# Shaping a nanobody against a bacterial DUF1330 protein

The nanobody covers a largely helical surface of a bacterial DUF1330 domain-containing protein. Alanines, leucines and a phenylalanine form a nonpolar patch there, with glutamates and short loops around it.

Target sequence: MAVFIVSRVDIAEPERMVEYMRAAPATVEAFGGRYVVRTGNIEVIEGTATCDRMVVLEFPTREQALAWYHSELYRPLRDLRWQVAKASILLLDASAVPAS

Starting nanobody: QVQLVESGGGMVQPGGSLRLSCAASGFTISSDAMAWVRRAPGKGPEWVSTIEPRSSSTYYADSVKGRFTISRDNAKNTLYLQMNSLKPEDTALYYCARLAMYREGGELIAELYWGQGTQVTVSS

This is the structural model for those sequences.
Amino acid sequence: MAVFIVSRVDIAEPERMVEYMRAAPATVEAFGGRYVVRTGNIEVIEGTATCDRMVVLEFPTREQALAWYHSELYRPLRDLRWQVAKASILLLDASAVPAS
Amino acid sequence: QVQLVESGGGMVQPGGSLRLSCAASGFTISSDAMAWVRRAPGKGPEWVSTIEPRSSSTYYADSVKGRFTISRDNAKNTLYLQMNSLKPEDTALYYCARLAMYREGGELIAELYWGQGTQVTVSS
């Protein structure tokens, strides 16, 4: 059953954030994940919340997603992202949706 | 220059074992994260296992946990996948992957390299 990592990101240092964005996909792929959504084209339909960038990753299992996030492989990029951006990151378990 | 060459695949009965090898050249295998990924007939790539740089930390897909062991031999510059208790569902083309993470000109760079794959067939 798939899980999703949903990230809302506000970018403080755009040039260094490009460094993160270029390198991060390979780390996701190394743990069996993939990008489902990655965009800076965000339109507010209701409310006042927005962000500079949204990312949705898909992993086959919760264990894989958390292994990626906490890995030594990802750590240098996680540290970089903490320096150059502010993120809110959620893990969603898609299996919780009730049948029709 | 960077090359990853898999070997050790073959046909095996359910319950059997195989050890896959991935001979690396053009880099030092201990310096990078290494992974095994497989592609079953008619399916997309499925992650199997990752071993971290300089390392000790290993990770496994739920489907292989307890049956497969990733390791490397730094003296031979070779990555291994020991596969025990093989099932028909393990039939796939198995690829070795290298994820390099390094700085060049102050910029953090990640690069992913793939081998050509070795076929594992578990006959039912």
């Amino acid at each position: 059953m798939a899980v999703f990592i949903v990230s809302r990101v506000d970018i403080a240092e755009p040039e260094r954030m490009v460094e993160y964005m270029r390198a991060a996909p390979a780390t996701v792929e190394a743990f069996g994940g993939r990008y489902v959504v990655r965009t800076g084209n965000i339109e507010v339909i209701e409310g006042t919340a927005t962000c500079d960038r949204m990312v949705v990753l898909e992993f086959p299992t919760r264990e894989q997603a958390l292994a990626w996030y906490h890995s030594e492989l990802y750590r240098p990029l996680r540290d970089l992202r903490w320096q150059v951006a502010k993120a809110s990151i959620l893990l969603l378990d898609a299996s919780a949706v009730p049948a029709s | 220059q960077v090359q990853l060459v898999e070997s050790g695949g073959g046909m095996v009965q359910p319950g059997g074992s195989l050890r896959l090898s991935c001979a690396a050249s053009g880099f030092t295998i201990s310096s990078d994260a290494m992974a095994w990924v497989r592609r079953a007939p008619g399916k997309g790539p499925e992650w199997v296992s990752t071993i971290e740089p300089r390392s000790s930390s290993t990770y496994y897909a739920d489907s292989v946990k307890g049956r497969f062991t990733i390791s490397r031999d730094n003296a031979k510059n070779t990555l291994y996948l020991q596969m025990n208790s093989l099932k028909p569902e393990d039939t796939a083309l198995y690829y070795c992957a290298r994820l390099a993470m390094y700085r060049e000109g102050g910029e953090l760079i990640a690069e992913l390299y793939w081998g050509q794959g070795t076929q594992v067939t578990v006959s039912s």

Residues are numbered sequentially along each chain, without an antibody numbering scheme. All structures and binding effects here are computed, and only experiments could confirm them.

At the start, the binder's framework and CDR2 meet the target around Ala30 and Phe31. CDR2 also reaches the target's Ser71–Leu73 loop, while CDR3 spans the helices bearing Glu19 and Leu77. Each variant is made from and compared with the current lead, initially the starting nanobody.

## Y59L, E107D and L108I

Together, Y59L, E107D and L108I are predicted to be harmful. Binder Leu59 keeps the tyrosine's contact with target Phe31 but misses Ala67. The shorter Asp107 loses the salt bridge to target Arg22 and sits near the like-charged Glu19. These costs may outweigh Ile108's added contact with target Leu80.

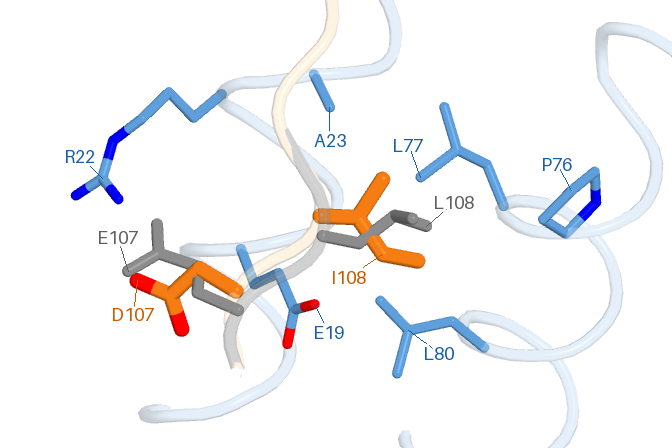
L108I and E107D near target Glu19, Arg22 and Leu80, with old side chains gray, new ones orange and target residues blue. Dashes in these pictures mark polar contacts in a single prediction; the discussion ignores those that don't recur across predictions.

## E52S, L99Y and M101Y

Combining E52S, L99Y and M101Y is predicted to be very harmful. In the current lead, Glu52 hydrogen-bonds to the backbone of target Glu72 and Leu73, while Leu99 and Met101 cover target Ala26, Thr27, Leu73 and Leu77. The variant cannot be placed reliably, so a serine that falls short and tyrosines that crowd the surface are only possible explanations.

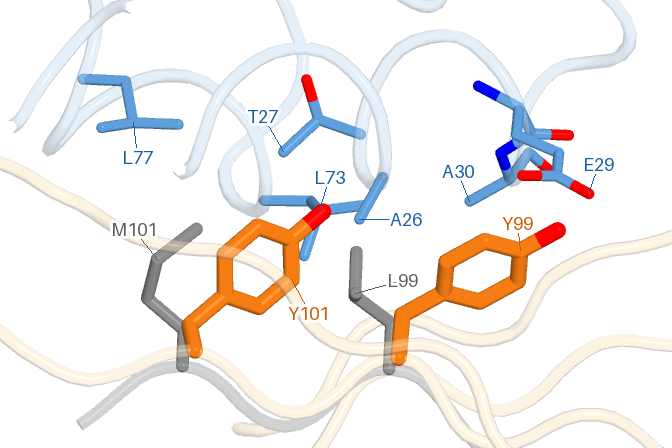
L99Y and M101Y, laid onto the earlier design's pose, beside target Ala26, Thr27, Leu73 and Leu77.

## E52I and R103G

E52I with R103G is also predicted to be severely harmful, leaving the binding orientation uncertain. An isoleucine side chain cannot hydrogen-bond to the target loop, and glycine cannot reproduce Arg103's salt bridge to target Glu19. Either loss could contribute.

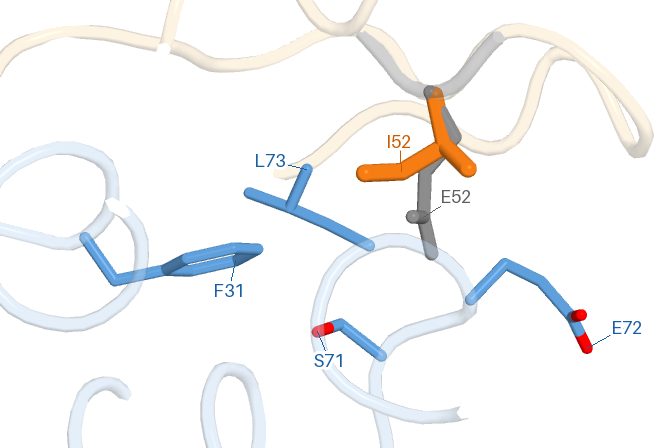
E52I, overlaid on the earlier pose, near target Phe31, Ser71, Glu72 and Leu73.

## A110V

A110V is predicted to be harmless, but brings no advantage and is not kept. Valine rests on target Ala23, as alanine did. Nearby changes appear to cancel: binder Met101 picks up target Leu73 and Pro76, for example, while binder Leu112 leaves target Glu29.

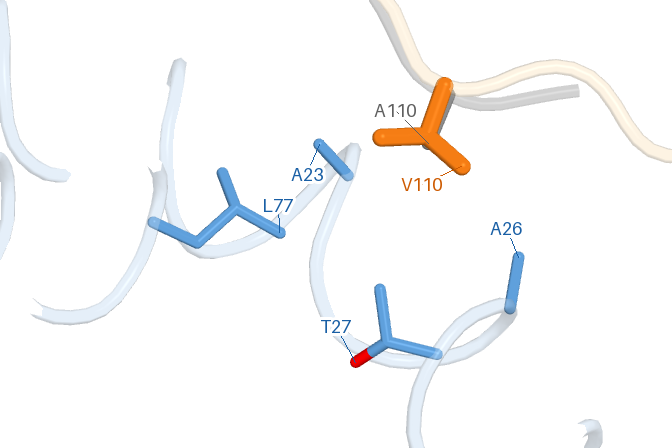
A110V beside target Ala23, Ala26, Thr27 and Leu77.

## E107Y and L108N

The predicted effect of E107Y and L108N is harmful. Binder Tyr107 gives up the salt bridge to target Arg22. Asn108 adds a hydrogen bond to target Glu19 but abandons Pro76 and Leu77, nonpolar partners that probably suit leucine better. Binder Arg103 loses its salt bridge too.

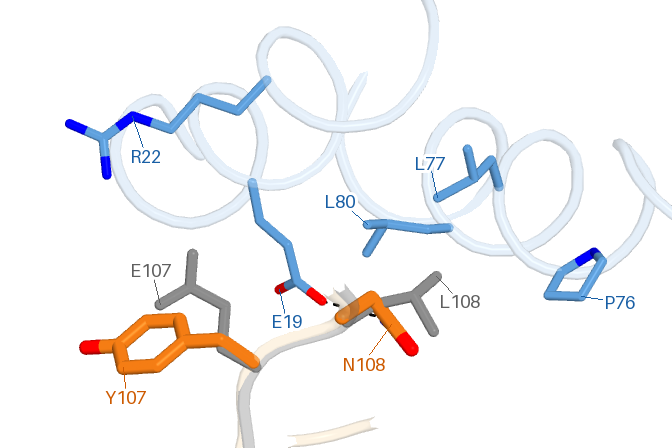
L108N and E107Y among target Glu19, Arg22, Pro76 and Leu77.

## E52G and G106Q

Pairing E52G with G106Q is predicted to be highly harmful, and no dependable complex emerges. Glycine removes the binder side chain that met the target's Ser71–Leu73 loop. Binder Gly106 only grazed target Glu19, although replacing it could alter the shape of CDR3.

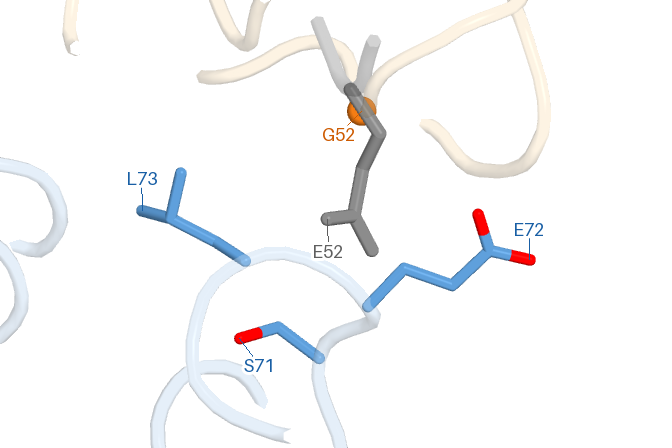
E52G beside target Ser71, Glu72 and Leu73.

## E52P

On its own, E52P is predicted to be very harmful, again without a well-defined binding mode. This isolates binder position 52. Proline cannot supply glutamate's hydrogen bonds to the target backbone, though it may also distort CDR2.

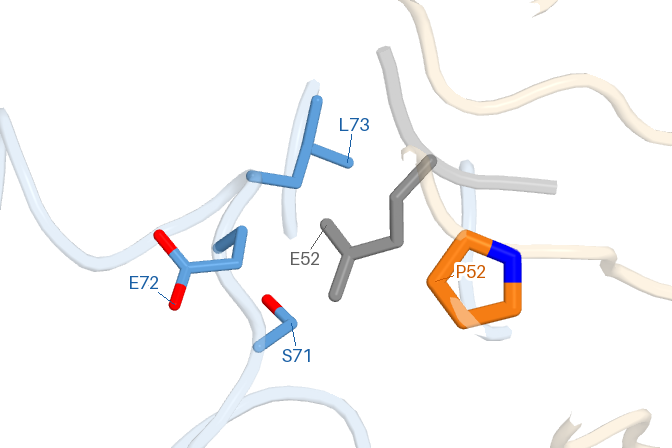
E52P next to the target's Ser71–Leu73 loop.

## A33S, E52D and L108K

A33S, E52D and L108K are predicted to be strongly harmful as a set. The complex is too uncertain for its contacts to be read. Aspartate retains glutamate's charge but may lack its reach. The other edits bring polar groups to positions where Ala33 touched target Leu73 and Leu108 touched target Pro76 and Leu77.

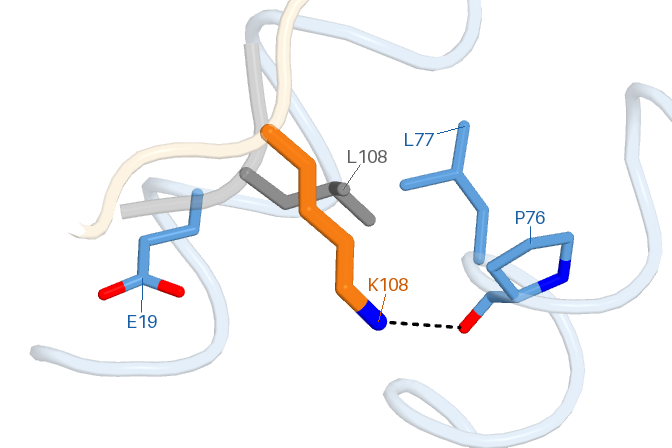
L108K near target Glu19, Pro76 and Leu77.

## T50V

T50V is predicted to be harmful. Valine resembles threonine in shape but lacks the hydroxyl that bonded to the backbone of target Ala30. It now leans on Ala30 rather than Phe31. Binder Trp47 also loses its hydrogen bond to Ala30 and its contact with target Gln64, suggesting that Thr50 helps position this whole region.

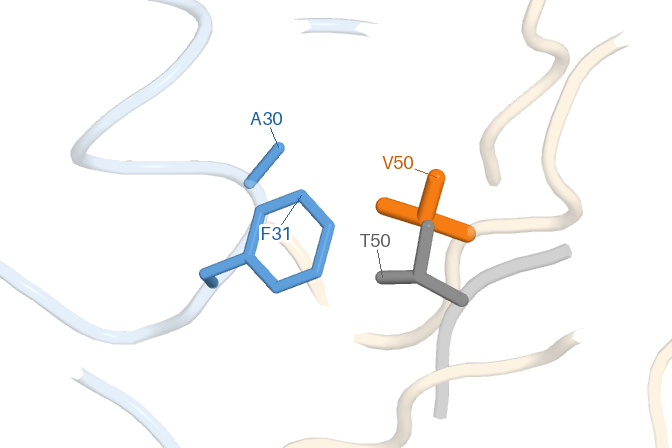
T50V beside target Ala30 and Phe31.

## P53A and M101Q

P53A and M101Q are predicted to be helpful, and this variant becomes the current lead. Where Met101 lay against target Leu77, Gln101 touches Pro76 and hydrogen-bonds to the Leu73 backbone. Binder Ala53 only brushes target Glu72, but neighbouring Arg54 gains a backbone hydrogen bond to it. The benefit could come from the new amide, a more adaptable CDR2, or both.

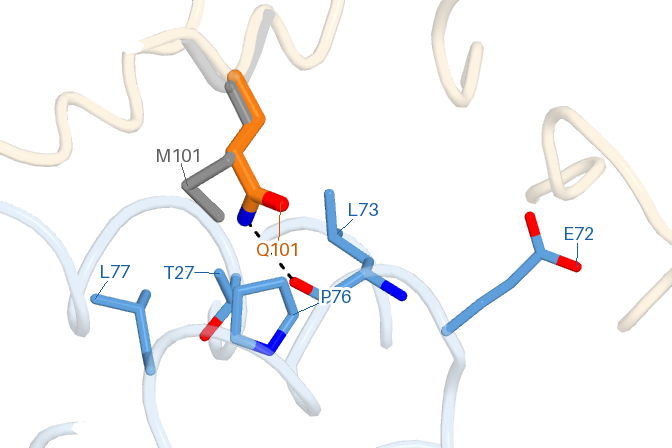
M101Q among target Leu73, Pro76 and Leu77.

## L112M

L112M is predicted to be helpful and is carried forward. The leucine touched target Ala26 and Glu29, whereas methionine touches Glu29 and Ala30. Its flexible, unbranched chain may follow the helix surface more comfortably.

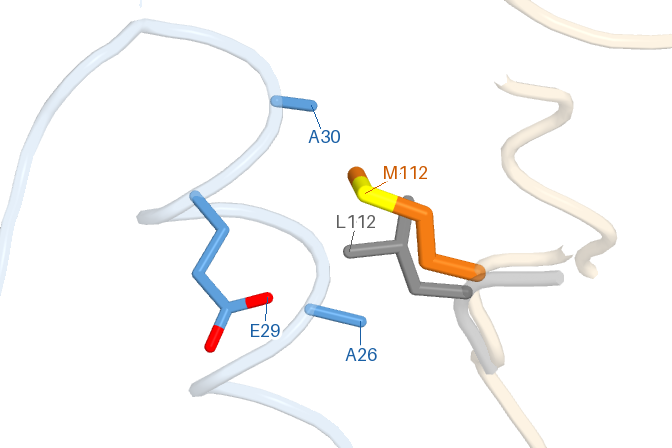
L112M alongside target Ala26, Glu29 and Ala30.

## A33N, E52H and E111Y

The combination of A33N, E52H and E111Y is predicted to be severely harmful. No reliable placement results. Histidine may be unable to reproduce Glu52's bonds to the target loop, and asparagine may crowd target Leu73. Binder Glu111 had only a glancing contact with target Ala26.

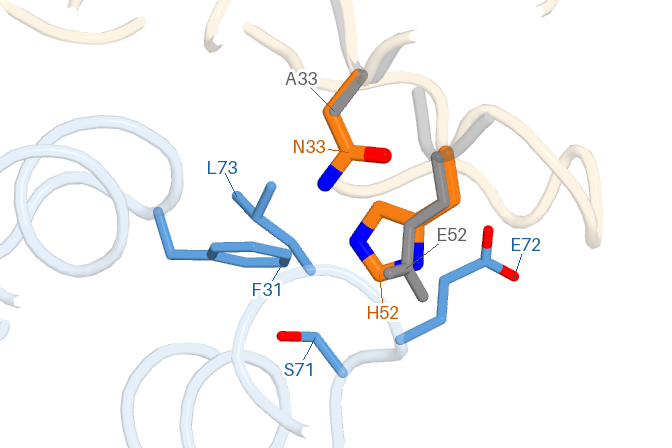
E52H and A33N, superimposed on the earlier pose, near target Phe31, Glu72 and Leu73.

## R54K, L99A and E107R

R54K, L99A and E107R are jointly predicted to be helpful, and all enter the current lead. Binder Lys54 keeps the backbone bond to target Glu72. Ala99 retains target Leu73 but releases Ala26 and Ala30, while binder Met112 and Trp114 gain target Ala26 and Glu29, respectively. The smaller residue may let these neighbours settle closer.

The charge contacts do not explain the gain: Arg107 replaces a salt bridge to target Arg22 with a like-charge approach, and Arg103 loses its bridge to target Glu19.

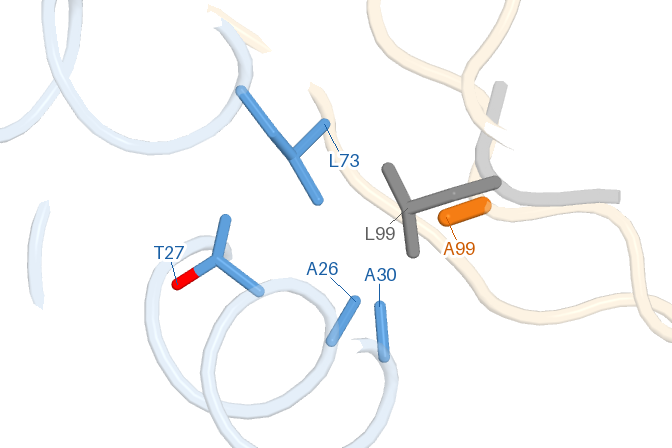
L99A near target Ala26, Thr27, Ala30 and Leu73.

## A53K and Q101Y

A53K with Q101Y is predicted to be very harmful. Binder Tyr101 reaches target Leu77 but forfeits the hydrogen bond to Leu73. Arg107 slips off target Glu19 and Leu108 off target Pro76, so the ring may displace CDR3. Binder Lys53, like alanine before it, hardly meets the target.

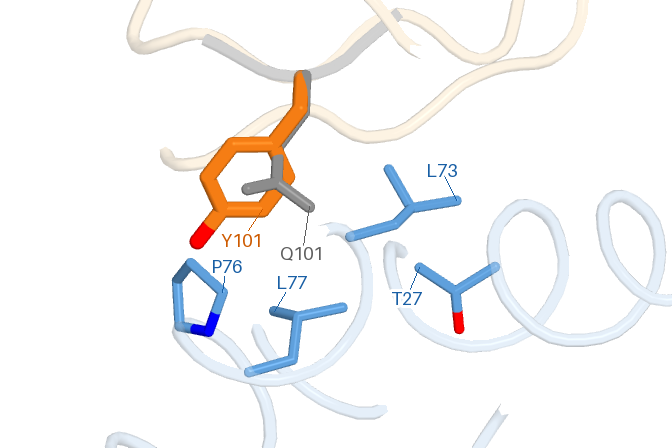
Q101Y beside target Thr27, Leu73, Pro76 and Leu77.

## Y59T

Y59T is predicted to be harmless, and the current lead stays unchanged. Threonine only skims target Phe31 and Ala67, which the tyrosine covered. That aromatic contact therefore seems dispensable, hinting that the earlier Y59L variant suffered from its CDR3 edits.

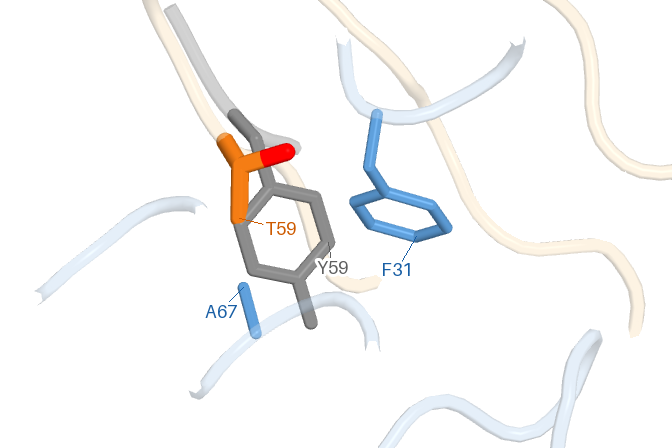
Y59T next to target Phe31 and Ala67.

## Q101Y, I109V and M112H

Q101Y, I109V and M112H are predicted to be highly harmful. Here binder Tyr101 keeps the bond to target Leu73 and spreads onto Ala23, Thr27 and Leu77, yet binder Leu108 loses its backbone bond to target Glu19. His112 hydrogen-bonds to target Glu29 but leaves Ala26 and Ala30, and binder Val109 makes no lasting contact. The added contacts apparently fail to repay the losses.

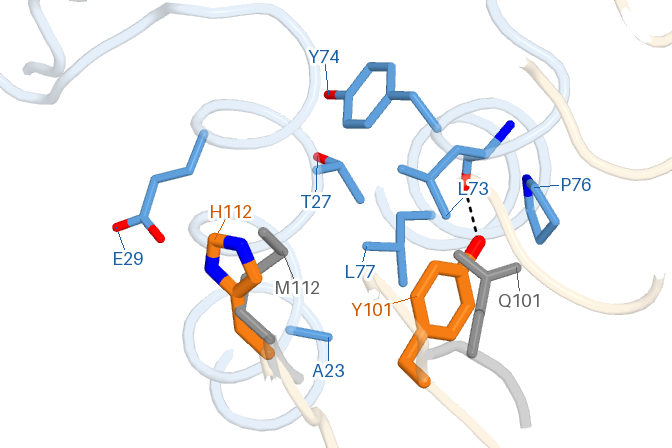
Q101Y and M112H among target Ala23, Thr27, Glu29, Leu73 and Leu77.

## The resulting design

The best design carries P53A, R54K, L99A, M101Q, E107R and L112M. It is predicted to bind far better than the starting nanobody, and its interface is modelled with confidence.

Final nanobody: QVQLVESGGGMVQPGGSLRLSCAASGFTISSDAMAWVRRAPGKGPEWVSTIEAKSSSTYYADSVKGRFTISRDNAKNTLYLQMNSLKPEDTALYYCARAAQYREGGRLIAEMYWGQGTQVTVSS

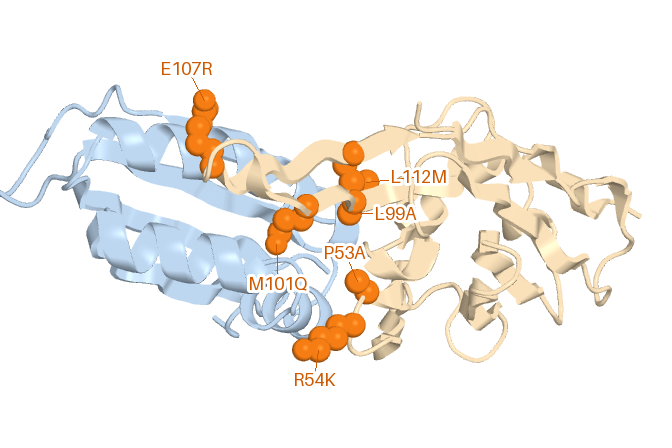
The final complex, with the target pale blue, the binder pale orange and side chains that differ from the start as orange spheres.

## What this target asks of a binder

The predictions favor hydrogen bonds to the target's backbone, surrounded by compact nonpolar contacts. Binder Glu52 engages target Glu72 and Leu73, and every variant replacing it loses a defined binding mode, although only proline is tested alone. Binder Trp47 and Thr50 supply hydrogen bonds to target Ala30, and Gln101 adds one to target Leu73.

Around these, the models favor leucine at binder position 108 against target Pro76 and Leu77, and flexible methionine at 112. Alanines at binder positions 53 and 99 also fit, though they, like Gln101, are supported only in combination. Threonine at 59 and valine at 110 are tolerated, and the original CDR3 salt bridges appear optional.

The predictions argue against replacing Glu52 or removing the Thr50 hydroxyl. Less directly, they discourage tyrosine at binder position 101 and polar side chains at 108.